Interviewer: The target is a bacterial glycosyltransferase subfamily 4-like N-terminal domain-containing protein: MNVGIDISQVVYEGTGVGRYVREMVKQIIQLDTNNTYVLFGSSLRQRNKLETFCDEVKNSNPSVKTVIISLPPTILDWLWNILHIIPIPWFTGPLDVFWSSDWTQPPLGKGVRGITTIHDVSFLHYPESFDKTIISVQNHRLKWAKRECQHFLCDSEATKRDAEKLLHIDPSRLSVIYPGYSSALNT

The starting antibody Fv, numbered sequentially along each chain, is: VH: EVKLVESGGGLVQPGGSRKLSCAASGFTFDDDVMAWVRQAPGKGPEWVAFILNAINITYYADTVTGRFTISRENAKNTLYLEMSSLRSEDTAMYYCARIEGDYEFLGALKYWGQGTSVTVSS VL: DVVMTQTPLSLPVSLGDQASISCRSSQSFDDLDASLFIHWYLQKPGQSPKLLIYKLSNRFSGVPDRFSGSGSGTDFTLKISRVEAEDLGVYFCSQAVQHPITFGGGTKLEIK

This is the structural model for those sequences.
């Protein structure tokens, strides 16, 4: 299968989300030789961090393809979460599966199955504590993800419970997965 | 200072072709979305096409799809609109415009050129 | 397509008057705060449109404080507290929430 992964958040070094994406991708690429991977990353100001990470991954698995662009996350939010145009295969080429970040949900295109990660739903619990832009991005992104993704990956049991209760996602579409859980992607 | 200068307009016959240019200066082409927007006499603006600078992905209004081609030449800081199979309803002032990626101006056409007129008449 | 309907089409004023221009969208933008993507432009005679108000209520650089924007839901308003000669021209609203991006048909602010 052609599997696309949005690695844009690896640029946020020292964050939980950045570490999660970095470690999950490294483990998947090292362990799975049956699929073709396309790593998609976009950063205006930190493109070099994407390039460094992609070089690390290609050293471990030379068959991995990478697509790195310089669009800022604000443009992708507008195109994908708000307008919901320009599907991800226009960037990556043909895909069977796309694993989107927790910030943007692209239109997937015909025949592409979607997976996304939910790291945190604190903005639903404490909306007064979050910037209005963050709440807007998550609401728009999750609206599309709930419609178009087949499965949701949570990084904790608490997040999975919140996704069921607050986002109304069927628990059969939810799984807990974190770095070091090598069998999670075989389903 | 951002500056956008369109050229290449003029009178053209129905079914004819025209290539518009937009010379840009004062910003880096690789971090924005560039667009063509047209305005028919007495009417509001209408977007025509945009291009994602970083990967050369293009997107078109339904009214021009298959007839118009947006492109850019980064070395020259120049945006193009190639128009073919022109119709009388394509008569308008054509502007190039910049959509900035700052959340402050997202989806806004912050910078417009002066425009170049295209008249499609037999 | 979202239709942005502006009223009035023509607004004759005397200098110093207050002016109010309405923009209404043909449909709601879901539960989201659409104000983030509602913008206003001014096209002075013989010129191209220029950004005036962005994100519903924020004045662009160099725009005098006599201009204000407001609204919610499907209804958006641009006000000029004291019209000056330099304010004359055609005003357009726009939405960048739903594809395709659309503009209003314009409101011409002109002298009585």
């Amino acid at each position: 299968m052609n599997v696309g992964i949005d690695i844009s958040q690896v640029v946020y070094e020292g964050t939980g989300v950045g570490r999660y994406v970095r470690e999950m991708v490294k483990q998947i690429i090292q362990l799975d030789t049956n699929n073709t991977y396309v790593l998609f990353g976009s950063s205006l100001r930190q493109r070099n961090k994407l390039e460094t990470f992609c070089d690390e991954v290609k050293n471990s698995n030379p068959s991995v393809k990478t697509v790195i662009i310089s669009l800022p996350p604000t443009i992708l939010d507008w195109l994908w979460n708000i307008l919901h145009i320009i599907p991800i295969p226009w960037f990556t080429g043909p895909l069977d599966v796309f694993w989107s970040s927790d910030w943007t949900q692209p239109p997937l295109g015909k025949g592409v199955r979607g997976i996304t990660t939910i790291h945190d739903v604190s903005f639903l619990h404490y909306p007064e504590s979050f910037d209005k832009t963050i709440i807007s991005v998550q609401n728009h992104r999750l609206k599309w993800a709930k419609r178009e993704c087949q499965h949701f990956l949570c990084d904790s049991e608490a997040t999975k419970r919140d996704a069921e209760k607050l986002l109304h996602i069927d628990p059969s579409r939810l799984s807990v997965i974190y770095p070091g859980y090598s069998s999670a992607l075989n389903t | 200072e951002v500056k956008l200068v369109e050229s290449g307009g003029g009178l053209v016959q129905p079914g004819g072709s025209r290539k518009l240019s937009c010379a840009a200066s004062g910003f880096t082409f690789d971090d924005d979305v560039m667009a063509w927007v047209r305005q028919a006499p007495g009417k509001g603006p209408e977007w025509v096409a945009f291009i994602l600078n970083a990967i050369n992905i293009t997107y078109y209004a339904d009214t021009v799809t298959g007839r118009f081609t947006i492109s850019r030449e980064n070395a020259k800081n120049t945006l193009y609109l190639e128009m073919s199979s022109l119709r009388s309803e394509d008569t308008a002032m054509y502007y190039c415009a910049r959509i900035e990626g700052d959340y402050e101006f997202l989806g806004a056409l912050k910078y417009w050129g002066q425009g170049t007129s295209v008249t499609v008449s037999s | 397509d979202v239709v942005m309907t502006q009223t009035p089409l023509s607004l004759p004023v005397s200098l110093g008057d207050q002016a109010s221009i309405s923009c209404r969208s043909s449909q709601s933008f879901d539960d989201l705060d659409a104000s983030l993507f509602i913008h206003w432009y001014l096209q002075k005679p013989g010129q191209s449109p220029k950004l005036l108000i962005y994100k519903l209520s924020n004045r662009f650089s160099g725009v005098p404080d006599r201009f204000s924007g407001s609204g919610s839901g499907t209804d958006f308003t641009l006000k000029i507290s004291r019209v000056e000669a330099e304010d004359l021209g055609v005003y357009f609203c726009s939405q960048a929430v739903q594809h395709p991006i659309t503009f209003g048909g314009g409101t011409k602010l002109e002298i009585k």

Designer: All structures and binding changes here are computed by a model, not measured.

Interviewer: What happens with heavy-chain Asp31 to Gln, Ile99 to Thr and Gly107 to Val?

Designer: Asp31 rests against target Leu44, while Ile99 lies on target Trp78 and Gly107 grazes it. The modelled interaction gets much weaker. Val107 now meets that tryptophan, but Thr99 and light-chain Ala96 lose it, suggesting a disturbed fit around the ring. The parent stays.

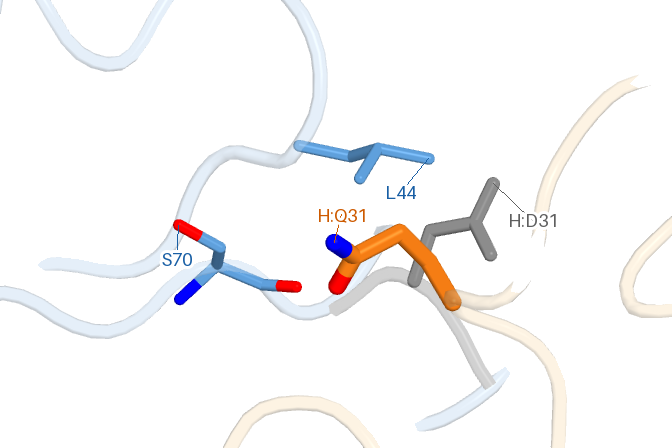
Heavy-chain Asp31 to Gln near target Leu44 and Ser70, with the old side chain gray, the new orange and target residues blue. In every panel, a dashed line is a polar contact in that particular model; the discussion ignores those that don't recur across predictions.

Interviewer: And heavy-chain Asp31 to Leu and Ala54 to Gly, with light-chain Phe37 to Asp and Val97 to Ile?

Designer: On the target, Asp31 contacts Leu44, Ala54 contacts Ser70, Phe37 covers Trp78 and Ile82, and Val97 skims Ile82 and Leu83. The set is predicted to be tolerated, but is not kept. Several contacts fade, and a new backbone hydrogen bond between light-chain Leu32 and target Asn139 hardly explains the unchanged result.

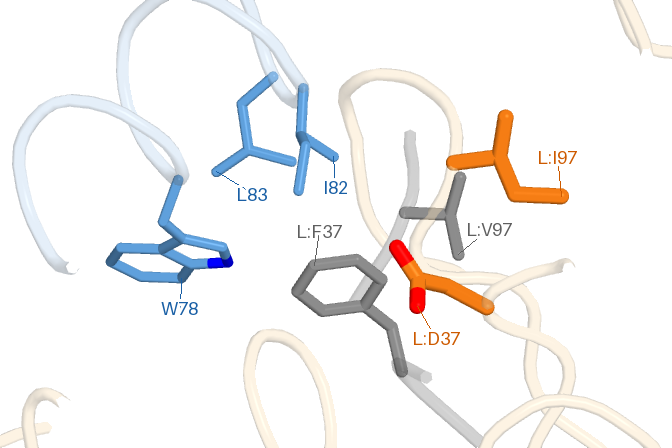
Light-chain Phe37 to Asp and Val97 to Ile, with target Trp78, Ile82 and Leu83.

Interviewer: What about heavy-chain Ile55 to Arg alone?

Designer: Ile55 sits against target Ile69 and Phe91. The substitution is predicted to be advantageous, and this design becomes the parent. Arginine keeps both contacts, reaches target Val67 and hydrogen-bonds to the Phe91 backbone. Its long stem probably preserves nonpolar packing while its tip finds a polar partner.

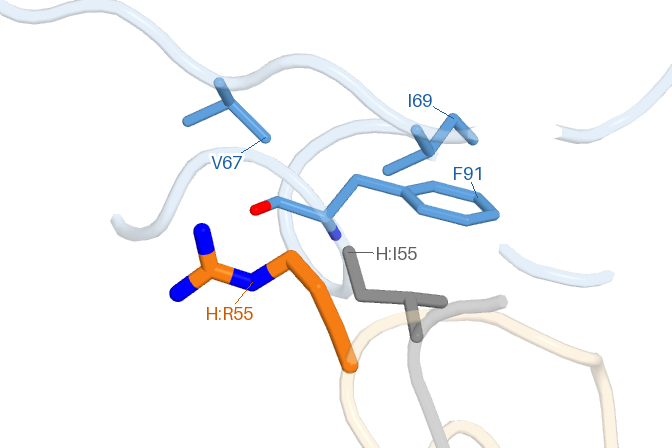
Heavy-chain Ile55 to Arg beside target Val67, Ile69 and Phe91.

Interviewer: How do heavy-chain Ala54 to Val, Gly101 to Phe and Tyr103 to Glu fare?

Designer: Ala54 touches target Ile69, Gly101's backbone bonds to target Thr74, and Tyr103 spans target Thr74, Asp77 and Thr133. The modelled interaction gets weaker, so the parent stands. Phe101 adds target Pro72 and Ile75, but Glu103 surrenders most of the tyrosine's contacts. That may outweigh the gain here, though no substitution is isolated.

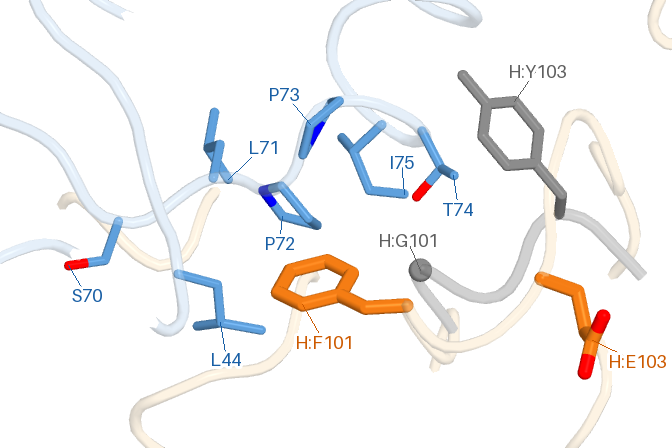
Heavy-chain Gly101 to Phe and Tyr103 to Glu near target Pro72, Thr74 and Ile75.

Interviewer: Take heavy-chain Phe50 to Tyr, Asn53 to Tyr and Ala54 to Ile, with light-chain Leu36 to Lys.

Designer: Phe50 nestles among target Leu79, Ile85 and Ile86, and Ala54 meets target Ile69. Asn53 brushes target Ser70 and Leu71, as Leu36 does target Lys132 and Ser136. This is predicted to be severely damaging and is dropped. Lys36 bonds to Ser136, but Tyr50 leaves Leu79 and Ile86 for target Trp78. A hydroxyl may suit that oily patch poorly.

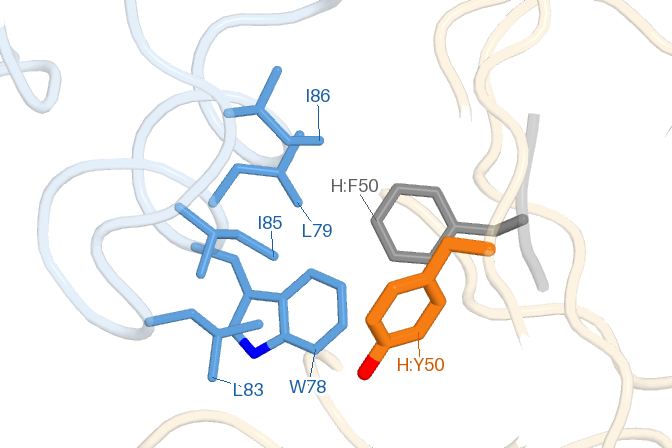
Heavy-chain Phe50 to Tyr among target Trp78, Leu79, Ile85 and Ile86.

Interviewer: What of heavy-chain Arg55 to Phe and Gly107 to Leu, with light-chain Phe37 to Tyr and Ile101 to Leu?

Designer: Arg55 holds target Val67, Ile69 and Phe91. The other three border target Trp78, Gly107 only faintly, and Phe37 also meets target Ile82. Modelled binding weakens sharply, leaving the parent in place. Phe55 keeps only Ile69. Leu107 presses on Trp78 as both light-chain positions withdraw from it, so enlarging this glycine may again crowd the site.

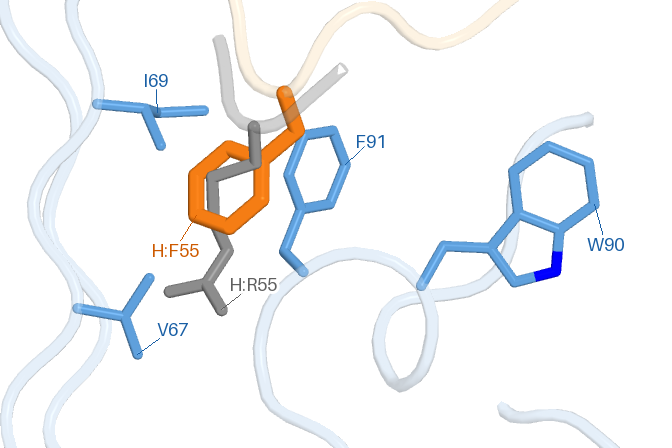
Heavy-chain Arg55 to Phe with target Val67, Ile69, Trp90 and Phe91.

Interviewer: And heavy-chain Thr58 to Leu, Tyr59 to Trp, Glu100 to Lys and Asp102 to Leu?

Designer: Tyr59 covers target Ile85, Ile86 and Trp90. The others, in order, only skim target Trp90, Ile75 and Thr74. The combination is predicted to be very damaging and is discarded. Trp59 retains just a trace of contact with Ile85, and heavy-chain Phe50 loses Ile86. The larger ring may fit badly, although removing two acidic groups could also matter.

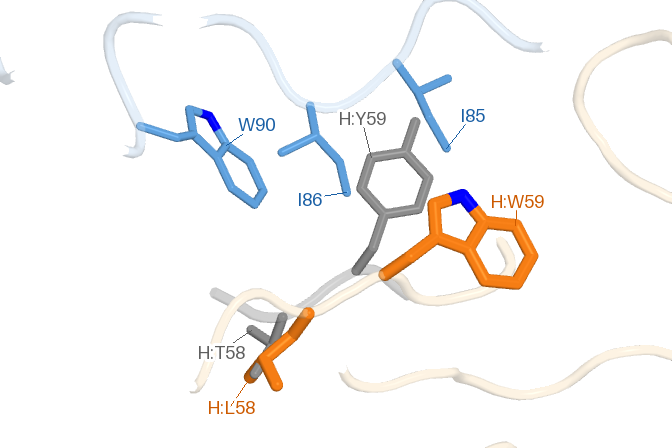
Heavy-chain Tyr59 to Trp and Thr58 to Leu near target Ile85, Ile86 and Trp90.

Interviewer: What comes of heavy-chain Leu52 to Trp and Gly101 to Ala, with light-chain Phe37 to Val?

Designer: Leu52 lies among target Leu71, Leu79 and Phe91, Gly101 bonds to target Thr74, and Phe37 covers target Trp78 and Ile82. The modelled interaction gets far weaker, and the parent remains. Trp52 shifts toward target Ile75 and Trp78, its neighbors lose contacts, and the Thr74 bond disappears. Tryptophan's bulk plausibly unsettles the loop.

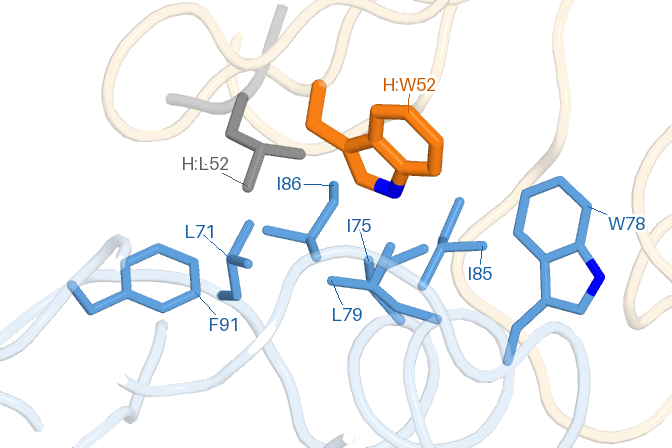
Heavy-chain Leu52 to Trp with target Leu71, Ile75, Trp78, Leu79 and Phe91.

Interviewer: Consider heavy-chain Arg55 to Asn, Thr58 to Ser and Tyr103 to Glu, with light-chain Phe37 to Tyr.

Designer: Their target partners are Val67, Ile69 and Phe91 for Arg55; Trp90, faintly, for Thr58; Thr74, Asp77 and Thr133 for Tyr103; and Trp78 and Ile82 for Phe37. Predicted binding is essentially unchanged, so nothing carries forward. Tyr37 preserves the ring's packing, while Asn55 and Glu103 keep only glancing contacts. The contacts don't explain why this costs so little.

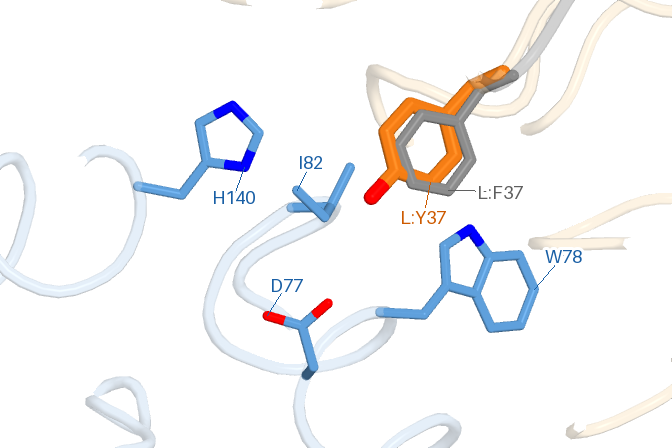
Light-chain Phe37 to Tyr near target Asp77, Trp78, Ile82 and His140.

Interviewer: How about heavy-chain Asp31 to Glu, with light-chain Ala34 to Glu, Leu36 to Arg and Ala96 to Ile?

Designer: Asp31 touches target Leu44, Ala34 has no steady partner, and Leu36 grazes target Lys132 and Ser136. Ala96 meets target Trp78, with a backbone hydrogen bond. The modelled interaction gets stronger, giving a new parent. Glu31 forms a salt bridge with target Arg45, Glu34 bonds to target His140, and Ile96 keeps alanine's contacts. The glutamates' reach probably helps, even as heavy-chain Arg55 releases target Phe91.

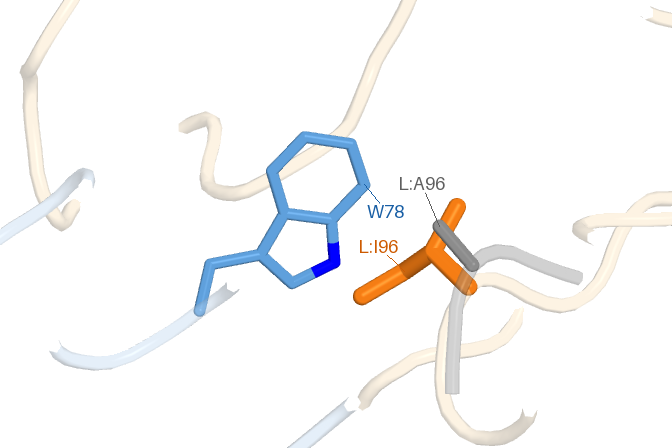
Light-chain Ala96 to Ile beside target Trp78.

Interviewer: And heavy-chain Arg55 to Asn and Tyr103 to Glu, with light-chain Ile96 to Ala?

Designer: Arg55 now touches target Val67, Tyr103 engages target Thr74, Asp77, Trp103, Thr133 and Val137, and Ile96 holds target Trp78. These are predicted to be tolerated, without displacing the parent. Asn55 barely reaches the target, and Glu103 keeps only Thr74. Ala96 retains the Trp78 bond, suggesting that backbone matters more than side-chain size there.

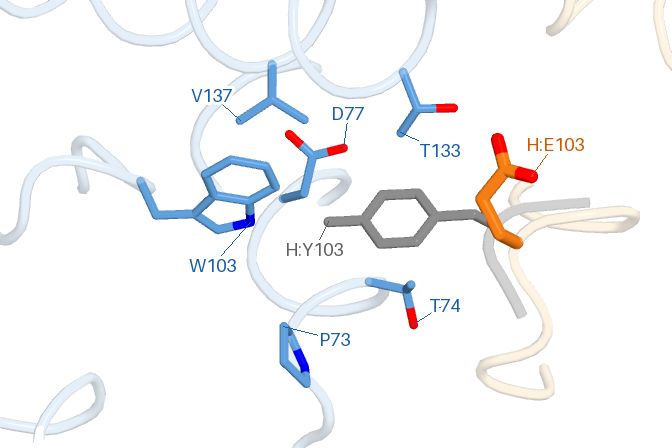
Heavy-chain Tyr103 to Glu with target Thr74, Asp77, Trp103, Thr133 and Val137.

Interviewer: What follows from heavy-chain Asp32 to Tyr, Ala54 to Val and Gly101 to Phe?

Designer: Asp32 has no steady partner, Ala54 touches target Ile69 and Leu71, and Gly101 bonds to target Thr74. The trio is predicted to be advantageous and is carried forward. Tyr32 finds no partner either, but Val54 adds target Ser70. Phe101 keeps the bond and covers target Leu44, Pro72 and Ile75, likely burying more nonpolar surface. Light-chain Glu34 also pairs with target Lys143. Val54 and Phe101 appeared earlier alongside Glu103 in a different parent, so context seems to matter.

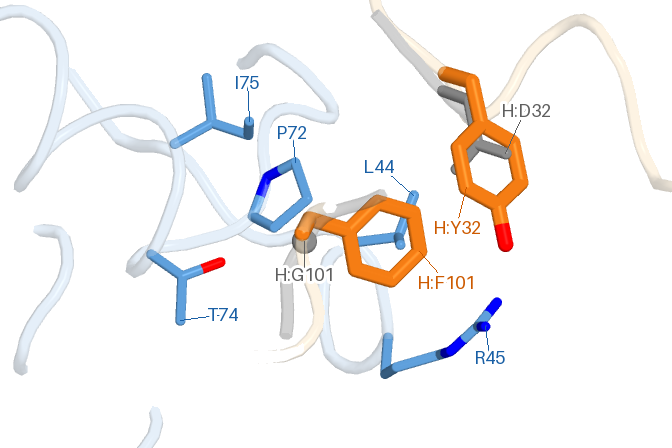
Heavy-chain Gly101 to Phe and Asp32 to Tyr near target Leu44, Pro72, Thr74 and Ile75.

Interviewer: And heavy-chain Thr58 to Ala by itself?

Designer: Thr58 only brushes target Trp90. The modelled interaction holds steady, and so does the parent. Alanine makes the same marginal contact, suggesting that threonine's hydroxyl contributes little.

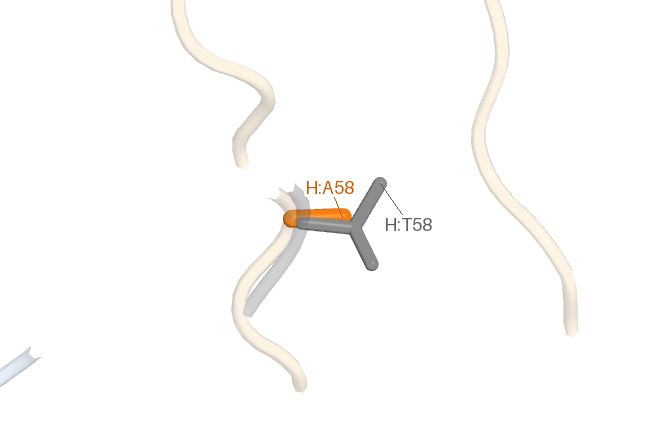
Heavy-chain Thr58 to Ala, with no target residue close enough to draw.

Interviewer: What about heavy-chain Leu52 to Met, with light-chain Asp33 to Thr, Phe37 to Tyr and Ile96 to Asp?

Designer: On the target, Leu52 contacts Ile86 and Phe91, Asp33 bonds to Asn139, Phe37 meets Ile82, and Ile96 holds Trp78. The design is predicted to be tolerated but is not adopted. Thr33 loses its bond, while Tyr37 keeps Ile82 and Asp96 hydrogen-bonds to Trp78. Met52 moves to target Leu79, its flexibility perhaps letting it settle within the same nonpolar patch.

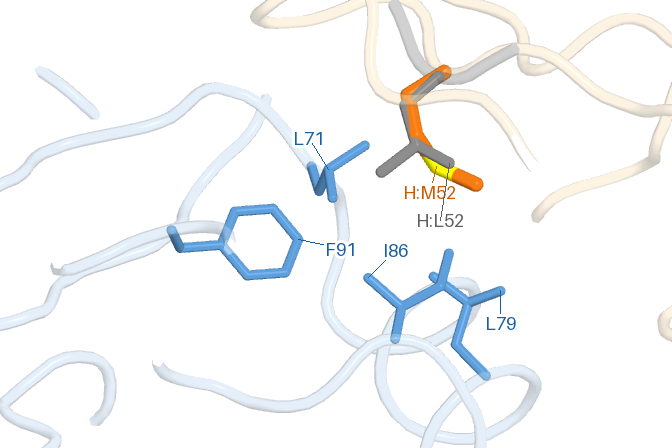
Heavy-chain Leu52 to Met among target Leu71, Leu79, Ile86 and Phe91.

Interviewer: How do heavy-chain Leu52 to Ile, Val54 to Ile and Ile57 to Pro do with light-chain Asp33 to Tyr?

Designer: Leu52 and Ile57 share target Ile86 and Phe91, with Ile57 also on target Trp90. Val54 spans target Ile69 to Leu71, and Asp33 bonds to target Asn139. The prediction is heavily damaging, so the parent stays. Ile52 and Pro57 both lose Phe91, Tyr33 trades its bond for packing, and heavy-chain Asn53 loses its bond to target Ser70's backbone. Proline and altered branching may distort the heavy-chain loop.

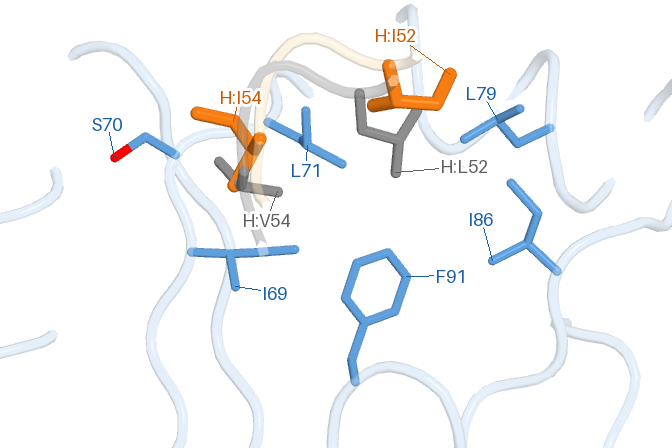
Heavy-chain Val54 to Ile and Leu52 to Ile with target Ile69, Leu71, Leu79 and Phe91.

Interviewer: Which design is best overall?

Designer: The one carrying heavy-chain Glu31, Tyr32, Val54, Arg55 and Phe101, with light-chain Glu34, Arg36 and Ile96. Its interface is confidently modelled, and its predicted binding is far stronger than the start's: VH: EVKLVESGGGLVQPGGSRKLSCAASGFTFDEYVMAWVRQAPGKGPEWVAFILNVRNITYYADTVTGRFTISRENAKNTLYLEMSSLRSEDTAMYYCARIEFDYEFLGALKYWGQGTSVTVSS VL: DVVMTQTPLSLPVSLGDQASISCRSSQSFDDLDESRFIHWYLQKPGQSPKLLIYKLSNRFSGVPDRFSGSGSGTDFTLKISRVEAEDLGVYFCSQIVQHPITFGGGTKLEIK

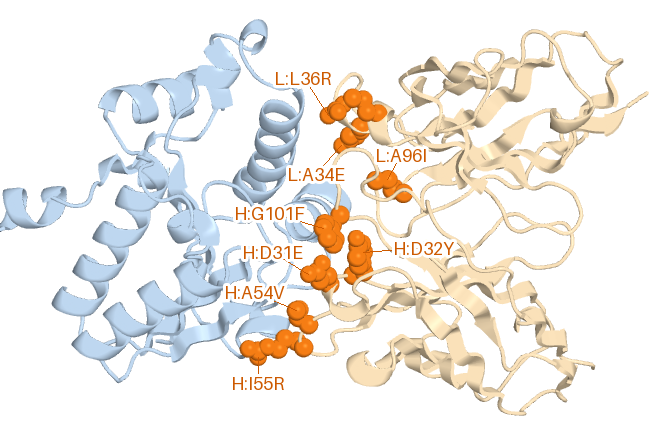
The final complex, target pale blue and binder pale orange, with side chains that differ from the start as orange spheres.

Interviewer: What does this target want from a binder?

Designer: The predictions favor a closely fitted nonpolar center. Heavy-chain Phe50, Leu52, Ile57 and Tyr59 cover target Leu79, Ile85, Ile86, Trp90 and Phe91. Heavy-chain Ile99 and Leu106 flank target Trp78, which bonds to the backbone of light-chain residue 96. Heavy-chain Val54 and Phe101, in the right context, extend the packing toward target Ile69, Leu44 and Pro72.

At the edges, they favor long polar side chains: heavy-chain Glu31 for target Arg45, and light-chain Glu34 for target His140 and Lys143. Heavy-chain Arg55 is the only substitution with a predicted gain on its own, though its contacts later dwindle. Heavy-chain 58 and light-chain 37 look permissive.

The predictions disfavor designs that enlarge heavy-chain Gly107, put tyrosine at heavy-chain 50, tryptophan at 52 or 59, or proline at 57. Each came with other substitutions, so these warnings are inferences.